Mutating a nanobody against a Fis family transcriptional regulator

The surface covered by this nanobody was a largely helical face of a Fis family transcriptional regulator from Paraburkholderia. It mixed nonpolar side chains with polar and charged ones, and all three of the nanobody's binding loops (CDR1, CDR2 and CDR3) reached it. The structures and outcomes below were computed by modelling, and none was measured in an assay.

Target sequence: MLRKKFSPPTPLPHRSARLRAIDQSPLPKEELLRLALRYHFALRWLDSDDGQLEHFVLLAQHFMIARSLCRLGCQQIPETTLADADAAISAWTNKGIQTGVFRVDRAAFDAIQAFLLAHDEQLRTASRAAVSVALADLAEMRQKAVENNAQPHSPLPAKMPEISAAGRS

Starting nanobody: QVKLQESGGGLVQPGESLTLSCAVSVRLDGILNVGWYRQAPGKQREMVASIGFFGGTDYLDSVKGRFTVSRDNTKNTVKLQMNSLKPEDTAIYYCNAVVVGDYSIYNYWGQGTQVTVSS

Here is the predicted structure of the unmutated complex.
Amino acid sequence: MLRKKFSPPTPLPHRSARLRAIDQSPLPKEELLRLALRYHFALRWLDSDDGQLEHFVLLAQHFMIARSLCRLGCQQIPETTLADADAAISAWTNKGIQTGVFRVDRAAFDAIQAFLLAHDEQLRTASRAAVSVALADLAEMRQKAVENNAQPHSPLPAKMPEISAAGRS
Amino acid sequence: QVKLQESGGGLVQPGESLTLSCAVSVRLDGILNVGWYRQAPGKQREMVASIGFFGGTDYLDSVKGRFTVSRDNTKNTVKLQMNSLKPEDTAIYYCNAVVVGDYSIYNYWGQGTQVTVSS
């Protein structure tokens, strides 16, 4: 469960030179550790009988952050690592939504872990400015999801009611 | 709002090909997964192919080697190339988009396009 961790900062009408100096520094080590523990443990839960939808949600959010950071020129993650983890998360999330069982197999675990290890380094070397942009990108995508939560345009919204309830807190 | 519009369905003979297209109303790079599902009369809906955020793909075993999913982020479209079609592929094909929210994952569905493979 993500509690306001990815909330965008208070909007700034302009980037001041004072704020740009702060924006170039990396995240504090303690914050990096807290982030890493959450997404690494989410993967471990999915390697057990106790996995839940929220664990896939957190992993998917970090994939979106990682893509933004790559696009911003931050530390790149190898293309094969990204593709393998993408396939693993996508396939097993869809299976979980269909079945109500949220797990990964050994191959998916290994692929996702390789991504998360690369993402650890990506976050360690990224500036606060880059992370802020990545979080804003994620927030925009999340807002679009919420806007259509009960839309009559989705022909099969009732197919997944149990899954959406598990992630709300 | 996320809206999906399928096109490209039709009536074909066994062995022929079709290309399905799904137009998505939002940027694809904001969507976790876009997939193609199919439902034949009296059967449960099944995943046929999907393509993820970084381009990773997954396929139903019975279509591997015959079907190819691809995405074009500049046109906001996802395509399903269906080769060597068989009568068993006859179904309504639906496009699906999976979007990550704050605490859940949301599915959006198109209206579907009919594919009929007659013998």

Residues are numbered sequentially along each chain, without an antibody numbering scheme. Target residues are labelled as such, and all others belong to the nanobody.

Step 1. G101L replaced a CDR3 glycine that only grazed target V57, Q61, R142 and A145. Once it was introduced, the nanobody became a weaker predicted binder. The variant could not be placed reliably on the target, so its contacts were unknown. The loop may have needed the small size or backbone freedom of glycine.

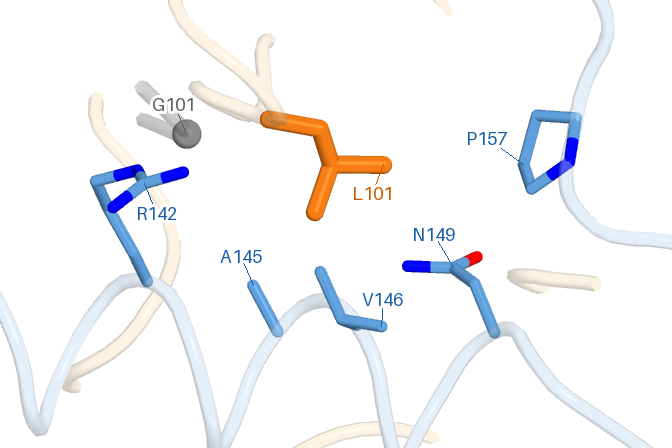
G101L near target R142, A145 and V146, with the old side chain gray, the new one orange and target residues blue. The close-ups each come from a single predicted structure, whose polar contacts are dashed; the description keeps to bonds found in a majority of the models.

Step 2. L32E changed a CDR1 leucine that rested against target A60. The predicted verdict was reduced binding. No dependable pose emerged, but a carboxylate is costly to bury and probably suited this nonpolar contact poorly.

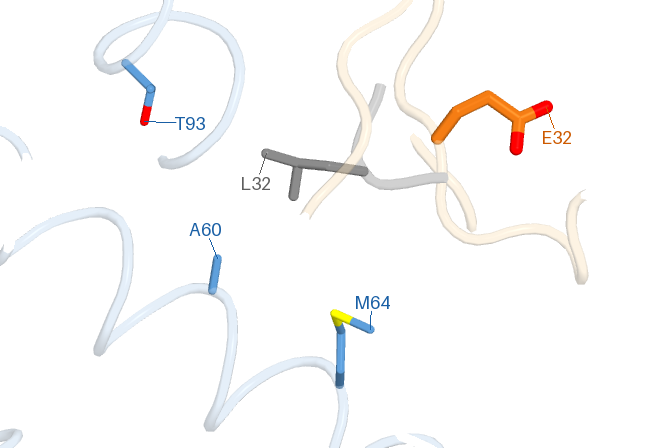
L32E with target A60, M64 and T93.

Step 3. F54R altered CDR2, where the phenylalanine lay against target F63, R67, L82 and D86 and its backbone hydrogen-bonded to that aspartate. Binding-wise, the variant was predicted to be impaired. Its placement was uncertain, though repulsion between the new positive charge and target R67 and R71 was a plausible cause.

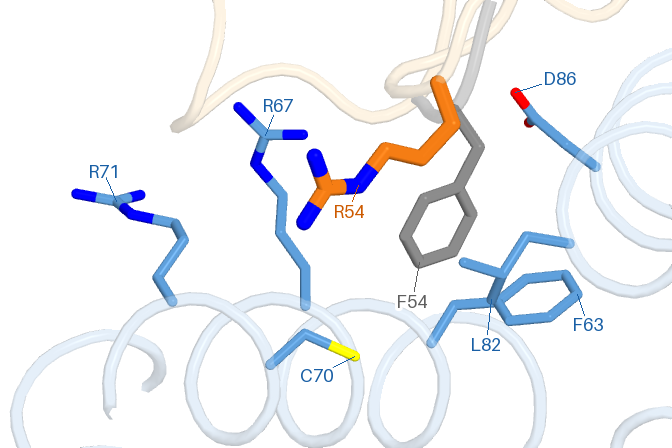
F54R, laid onto the earlier design's pose, with target F63, R67, R71 and D86.

Step 4. L32Y put an aromatic ring in place of the leucine touching target A60. When binding was modelled, the result was a loss relative to the best design so far. The pose was again unresolved. Tyrosine is bulkier than leucine and has a polar tip, and either feature could have spoiled the fit.

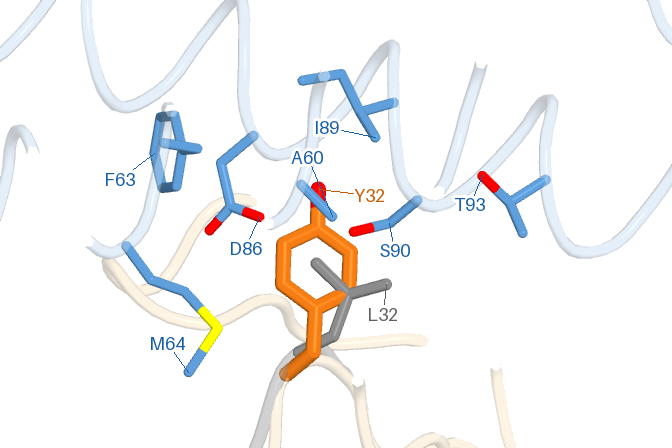
L32Y among target A60, M64, I89 and T93.

Step 5. D29L + L32F + S50E + I105V spanned all three loops. D29 had formed a salt bridge with target R71, L32 had touched target A60, S50 had brushed target N94, and I105 had leaned on target L53 and V57. The predicted binding outlook was negative. With four changes and no trustworthy pose, the loss could not be assigned to any one mutation.

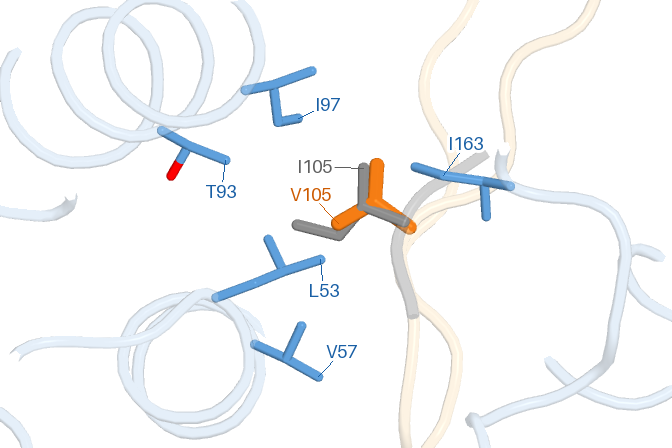
I105V with target L53, V57 and I97.

Step 6. S104A removed a CDR3 hydroxyl that hydrogen-bonded to the backbone of target S164. With this mutation, the nanobody became a weaker binder in the prediction. No clear pose was found. Alanine lacks the hydroxyl and favors different backbone shapes, so the loop's conformation may have suffered.

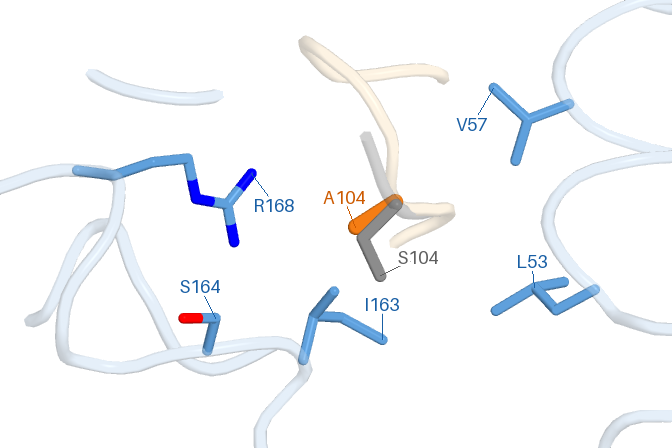
S104A with target L53, V57 and S164.

Step 7. V26G + D29Y + F53R + F54M changed CDR1 and CDR2 together. V26 had been in marginal contact with target K144, and D29 had paired with target R71. F53 had covered target F63, M64 and R67, beside F54 on target F63, R67, L82 and D86. The computed verdict was reduced binding, and the variant had no reliable placement. Losing a salt bridge while adding a positive charge near target R67 may have hurt, but the effects were not separable.

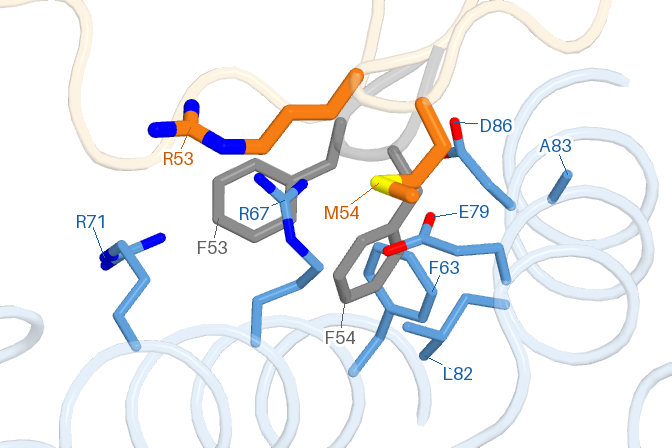
F53R and F54M with target F63, R67, L82 and D86.

Step 8. S104T added a methyl group to the serine that bonded to the backbone of target S164. Predicted binding was greatly improved, and the variant became the best design so far. T104 no longer made that bond and only skimmed target L53 and V57. Elsewhere, new backbone hydrogen bonds linked D29 with target R67 and D102 with target Q61, while Q1 left target N148. The threonine's own contacts did not explain so large a gain. Its branched side chain may have steadied CDR3 in a way that neither serine nor alanine could.

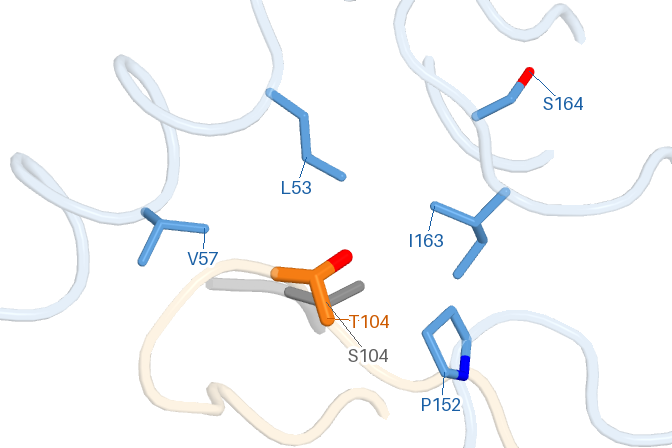
S104T with target L53, V57 and S164.

Step 9. D29V + F54E + V100R was made on the T104 design. There, D29 formed salt bridges with target R67 and R71, F54 kept its place on target F63, R67, L82 and D86, and V100 touched target A60 and M64. The modelled result was a large loss against the best design so far, with no credible pose. Removing the salt bridges and putting charges at two largely nonpolar contacts could each have contributed.

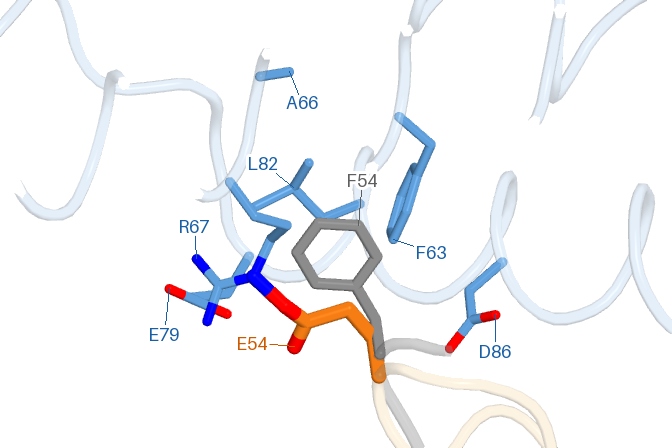
F54E with target F63, R67, L82 and D86.

Step 10. F54N exchanged the ring lying on target F63, R67, L82 and D86 for a small, neutral amide. The predicted outlook for binding was neutral, and the mutation was not kept. N54 lost target F63 but hydrogen-bonded to target R67, still touched target L82 and D86, and preserved the backbone bond to the latter. A polar contact apparently made up for the lost packing, so a ring was not essential here.

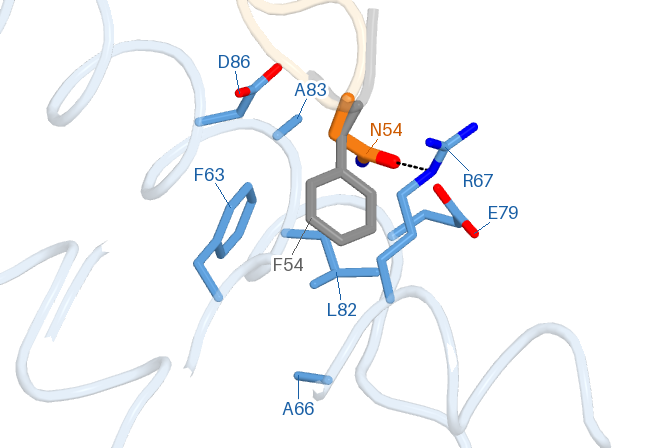
F54N with target F63, R67, L82 and D86.

Step 11. F54W enlarged the same ring, which touched target F63, R67, L82 and D86. Once it was introduced, the nanobody became a tighter predicted binder, and W54 was carried forward. The tryptophan retained all of those contacts, including the backbone bond, and also reached target A66. The pose shifted, and R27 gained a salt bridge with target D137. The broader ring probably covered more of the patch without adding charge, although the shift may also have helped.

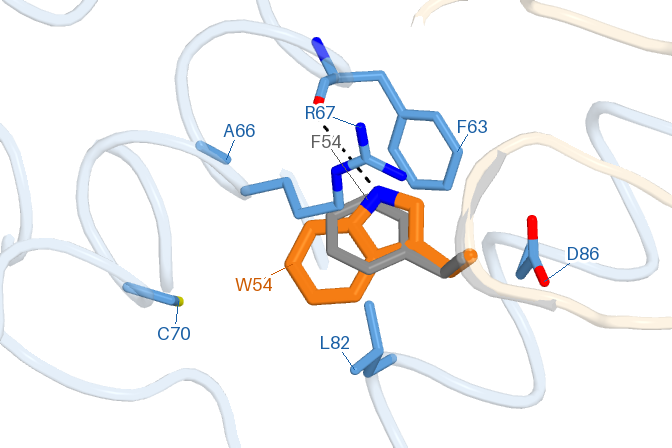
F54W with target F63, A66, R67, L82 and D86.

Step 12. F53V shortened the neighboring residue, which lay on target F63, M64 and R67 and now made a backbone hydrogen bond to that arginine. The verdict was essentially unchanged predicted binding, so the best design so far retained F53. In a shifted pose, valine touched the same three residues, and its backbone bonded to target D86 instead. A compact hydrophobic side chain seemed sufficient.

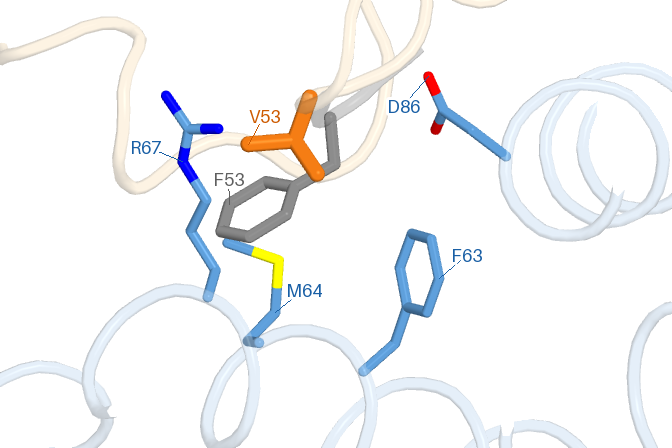
F53V with target F63, M64, R67 and D86.

Step 13. G55Y + G56Y + Y103N replaced two glycines whose backbones bonded to target D86 and a tyrosine that lightly touched target E54 and V57. Binding-wise, the variant was predicted to be about the same, and it was set aside. Both backbone bonds survived a shift in pose. Y55 hydrogen-bonded to target R71, Y56 lay against target D86 and A87, and N103 stayed peripheral. These additions may have been offset by losses, including the bond from N33 to target N94.

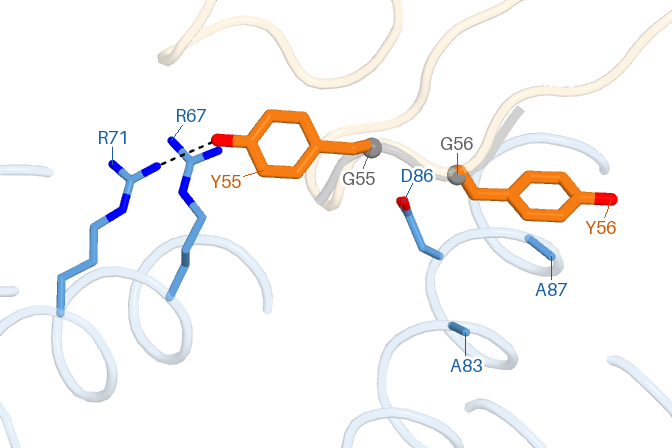
G55Y and G56Y with target R71, D86 and A87.

Step 14. In S50H + G52Y + W54I + I105K, the old serine had hydrogen-bonded to target S90 and N94, and the glycine had grazed target D86 and S90. The tryptophan had covered the patch around target F63 and R67, and the isoleucine had rested on target F56. The computed result was a loss relative to the best design so far. H50 kept the bond to target N94, Y52 met target A87, S90 and A91, and I54 lost target A66 and L82 while gaining target A83. K105 found no stable partner, and the pose moved. Lysine at a hydrophobic site was a reasonable suspect, but it was not tested alone.

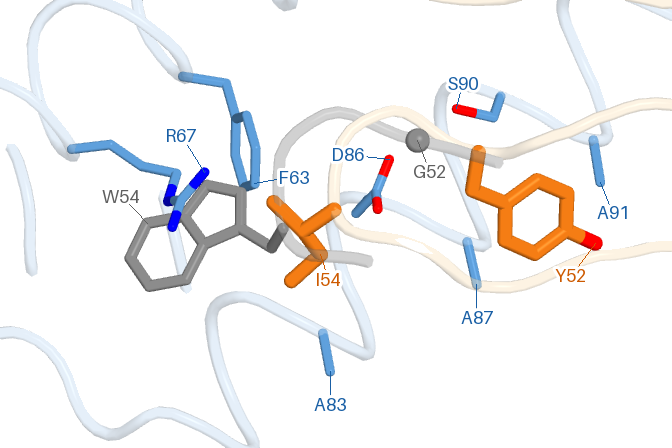
W54I and G52Y with target F63, R67, D86 and S90.

Step 15. G101L was repeated on the T104 and W54 design, in which the glycine backbone hydrogen-bonded to target Q61. The predicted binding outlook was strongly negative. Leucine pressed against target R142 and A145, but the bond to target Q61 disappeared and the pose shifted. Together with step 1, this suggested that the loop needed glycine to sit properly against the target.

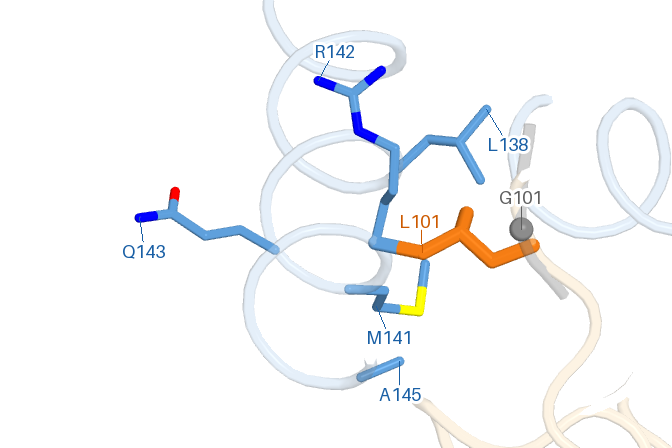
G101L with target M141, R142 and A145.

Step 16. F53V + W54A + G56T + I105L removed the two rings lying over target F63 and R67, a glycine bonded to target D86, and the isoleucine touching target F56. With these mutations, the nanobody became a tighter binder in the prediction, and all four were kept. V53 still covered target F63, M64 and R67, whereas A54 touched only target D86. T56 kept the backbone bond to target D86 and added hydrogen bonds to that residue and to the backbone of target A83. L105 spread across target L53, F56 and V57. The new bonds and wider hydrophobic contact may have outweighed the loss of the tryptophan, though no single mutation could be credited.

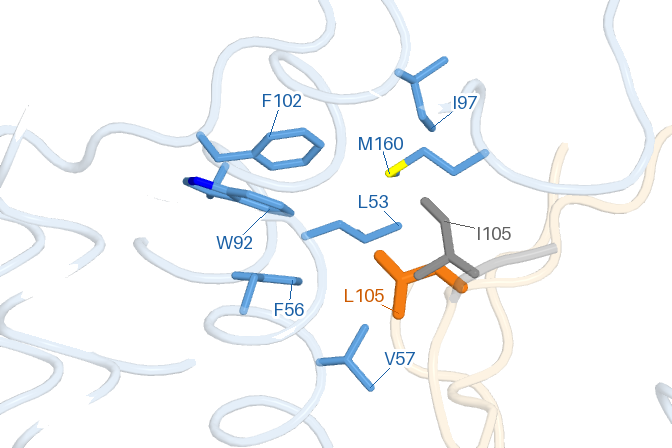
I105L with target L53, F56, V57, I97 and F102.

Step 17. N33V + S50Y + N107Q changed an asparagine hydrogen-bonded to target S90 and N94, a serine bonded to target N94, and an asparagine touching target I97. The predicted verdict was improved binding, and this became the best design so far. V33 settled against target S90 and T93, Y50 lay on target S90 and A91, and Q107 stayed with target I97. L32 also gained contact with target T93. Close packing may have served this stretch of helix better than hydrogen bonds, for which water competes, but the three mutations were judged only as a group.

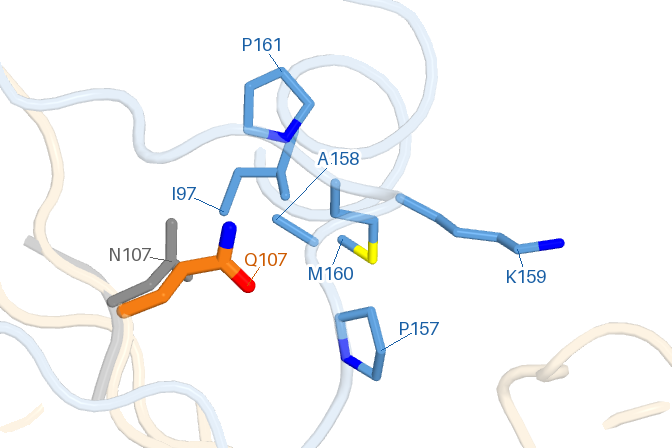
N107Q with target I97, P157 and M160.

Step 18. L32W enlarged the leucine that now sat among target A60, I89 and T93. Binding-wise, the variant was predicted to be severely impaired, and leucine was retained. W32 added contacts with target M64 and S90 and a hydrogen bond to target D86. However, V33 lost target S90 and T93, and Y50 lost target S90. The large ring probably displaced its neighbors from the helix, consistent with the loss seen for tyrosine at this position.

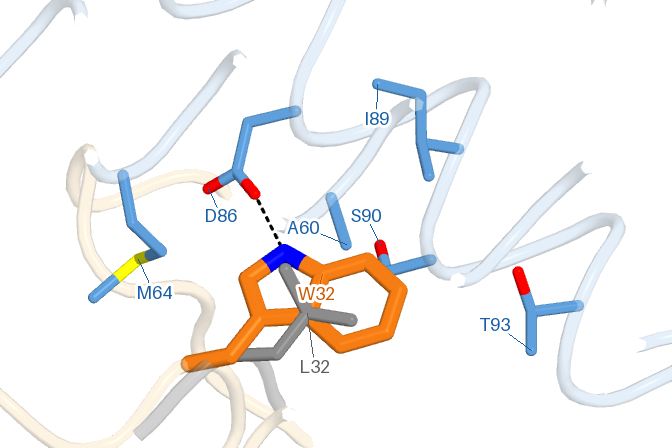
L32W among target A60, M64, D86, I89, S90 and T93.

The best design overall came from step 17 and carried N33V + S50Y + F53V + F54A + G56T + S104T + I105L + N107Q. It was predicted to bind far better than the starting nanobody, and its interface was modelled with confidence.

Final nanobody: QVKLQESGGGLVQPGESLTLSCAVSVRLDGILVVGWYRQAPGKQREMVAYIGVAGTTDYLDSVKGRFTVSRDNTKNTVKLQMNSLKPEDTAIYYCNAVVVGDYTLYQYWGQGTQVTVSS

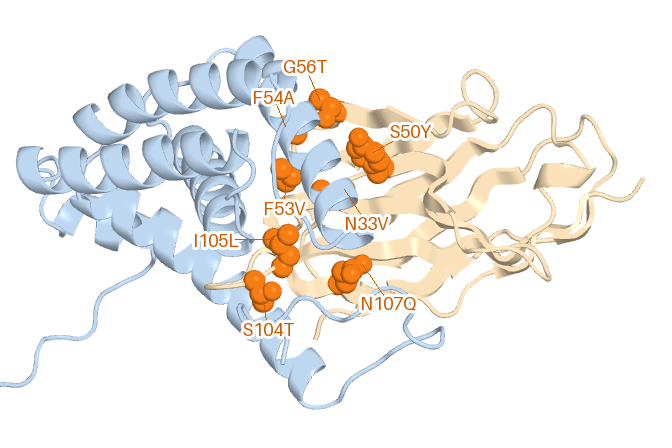
The whole final complex, with the target pale blue, the nanobody pale orange and side chains that differ from the start as orange spheres.

Against this target, the predictions favored a CDR2 whose backbone at positions 53 to 56 hydrogen-bonded to target D86, with threonine at 56 adding further bonds in the best design. Position 53 accepted valine or phenylalanine against target F63, M64 and R67. Position 54 was more permissive: tryptophan helped on its own, and asparagine or, alongside other mutations, alanine also served. The favored combination placed leucine at 32 among target A60, I89 and T93, with valine at 33 and tyrosine at 50 packed around target S90.

In CDR3, the predictions favored glycine at 101 beside target Q61, threonine at 104, and a hydrophobic residue such as leucine at 105 against target L53, F56 and V57. Aspartates at 29 and 102 paired with target R71 and R142, while Y106 and Y108 lay around target A145, although none of these four was tested individually. The predictions disfavored aromatic or acidic residues at 32, arginine at 54, leucine at 101 and alanine at 104, and they warned against extra bulk that gained contacts by displacing those of its neighbors.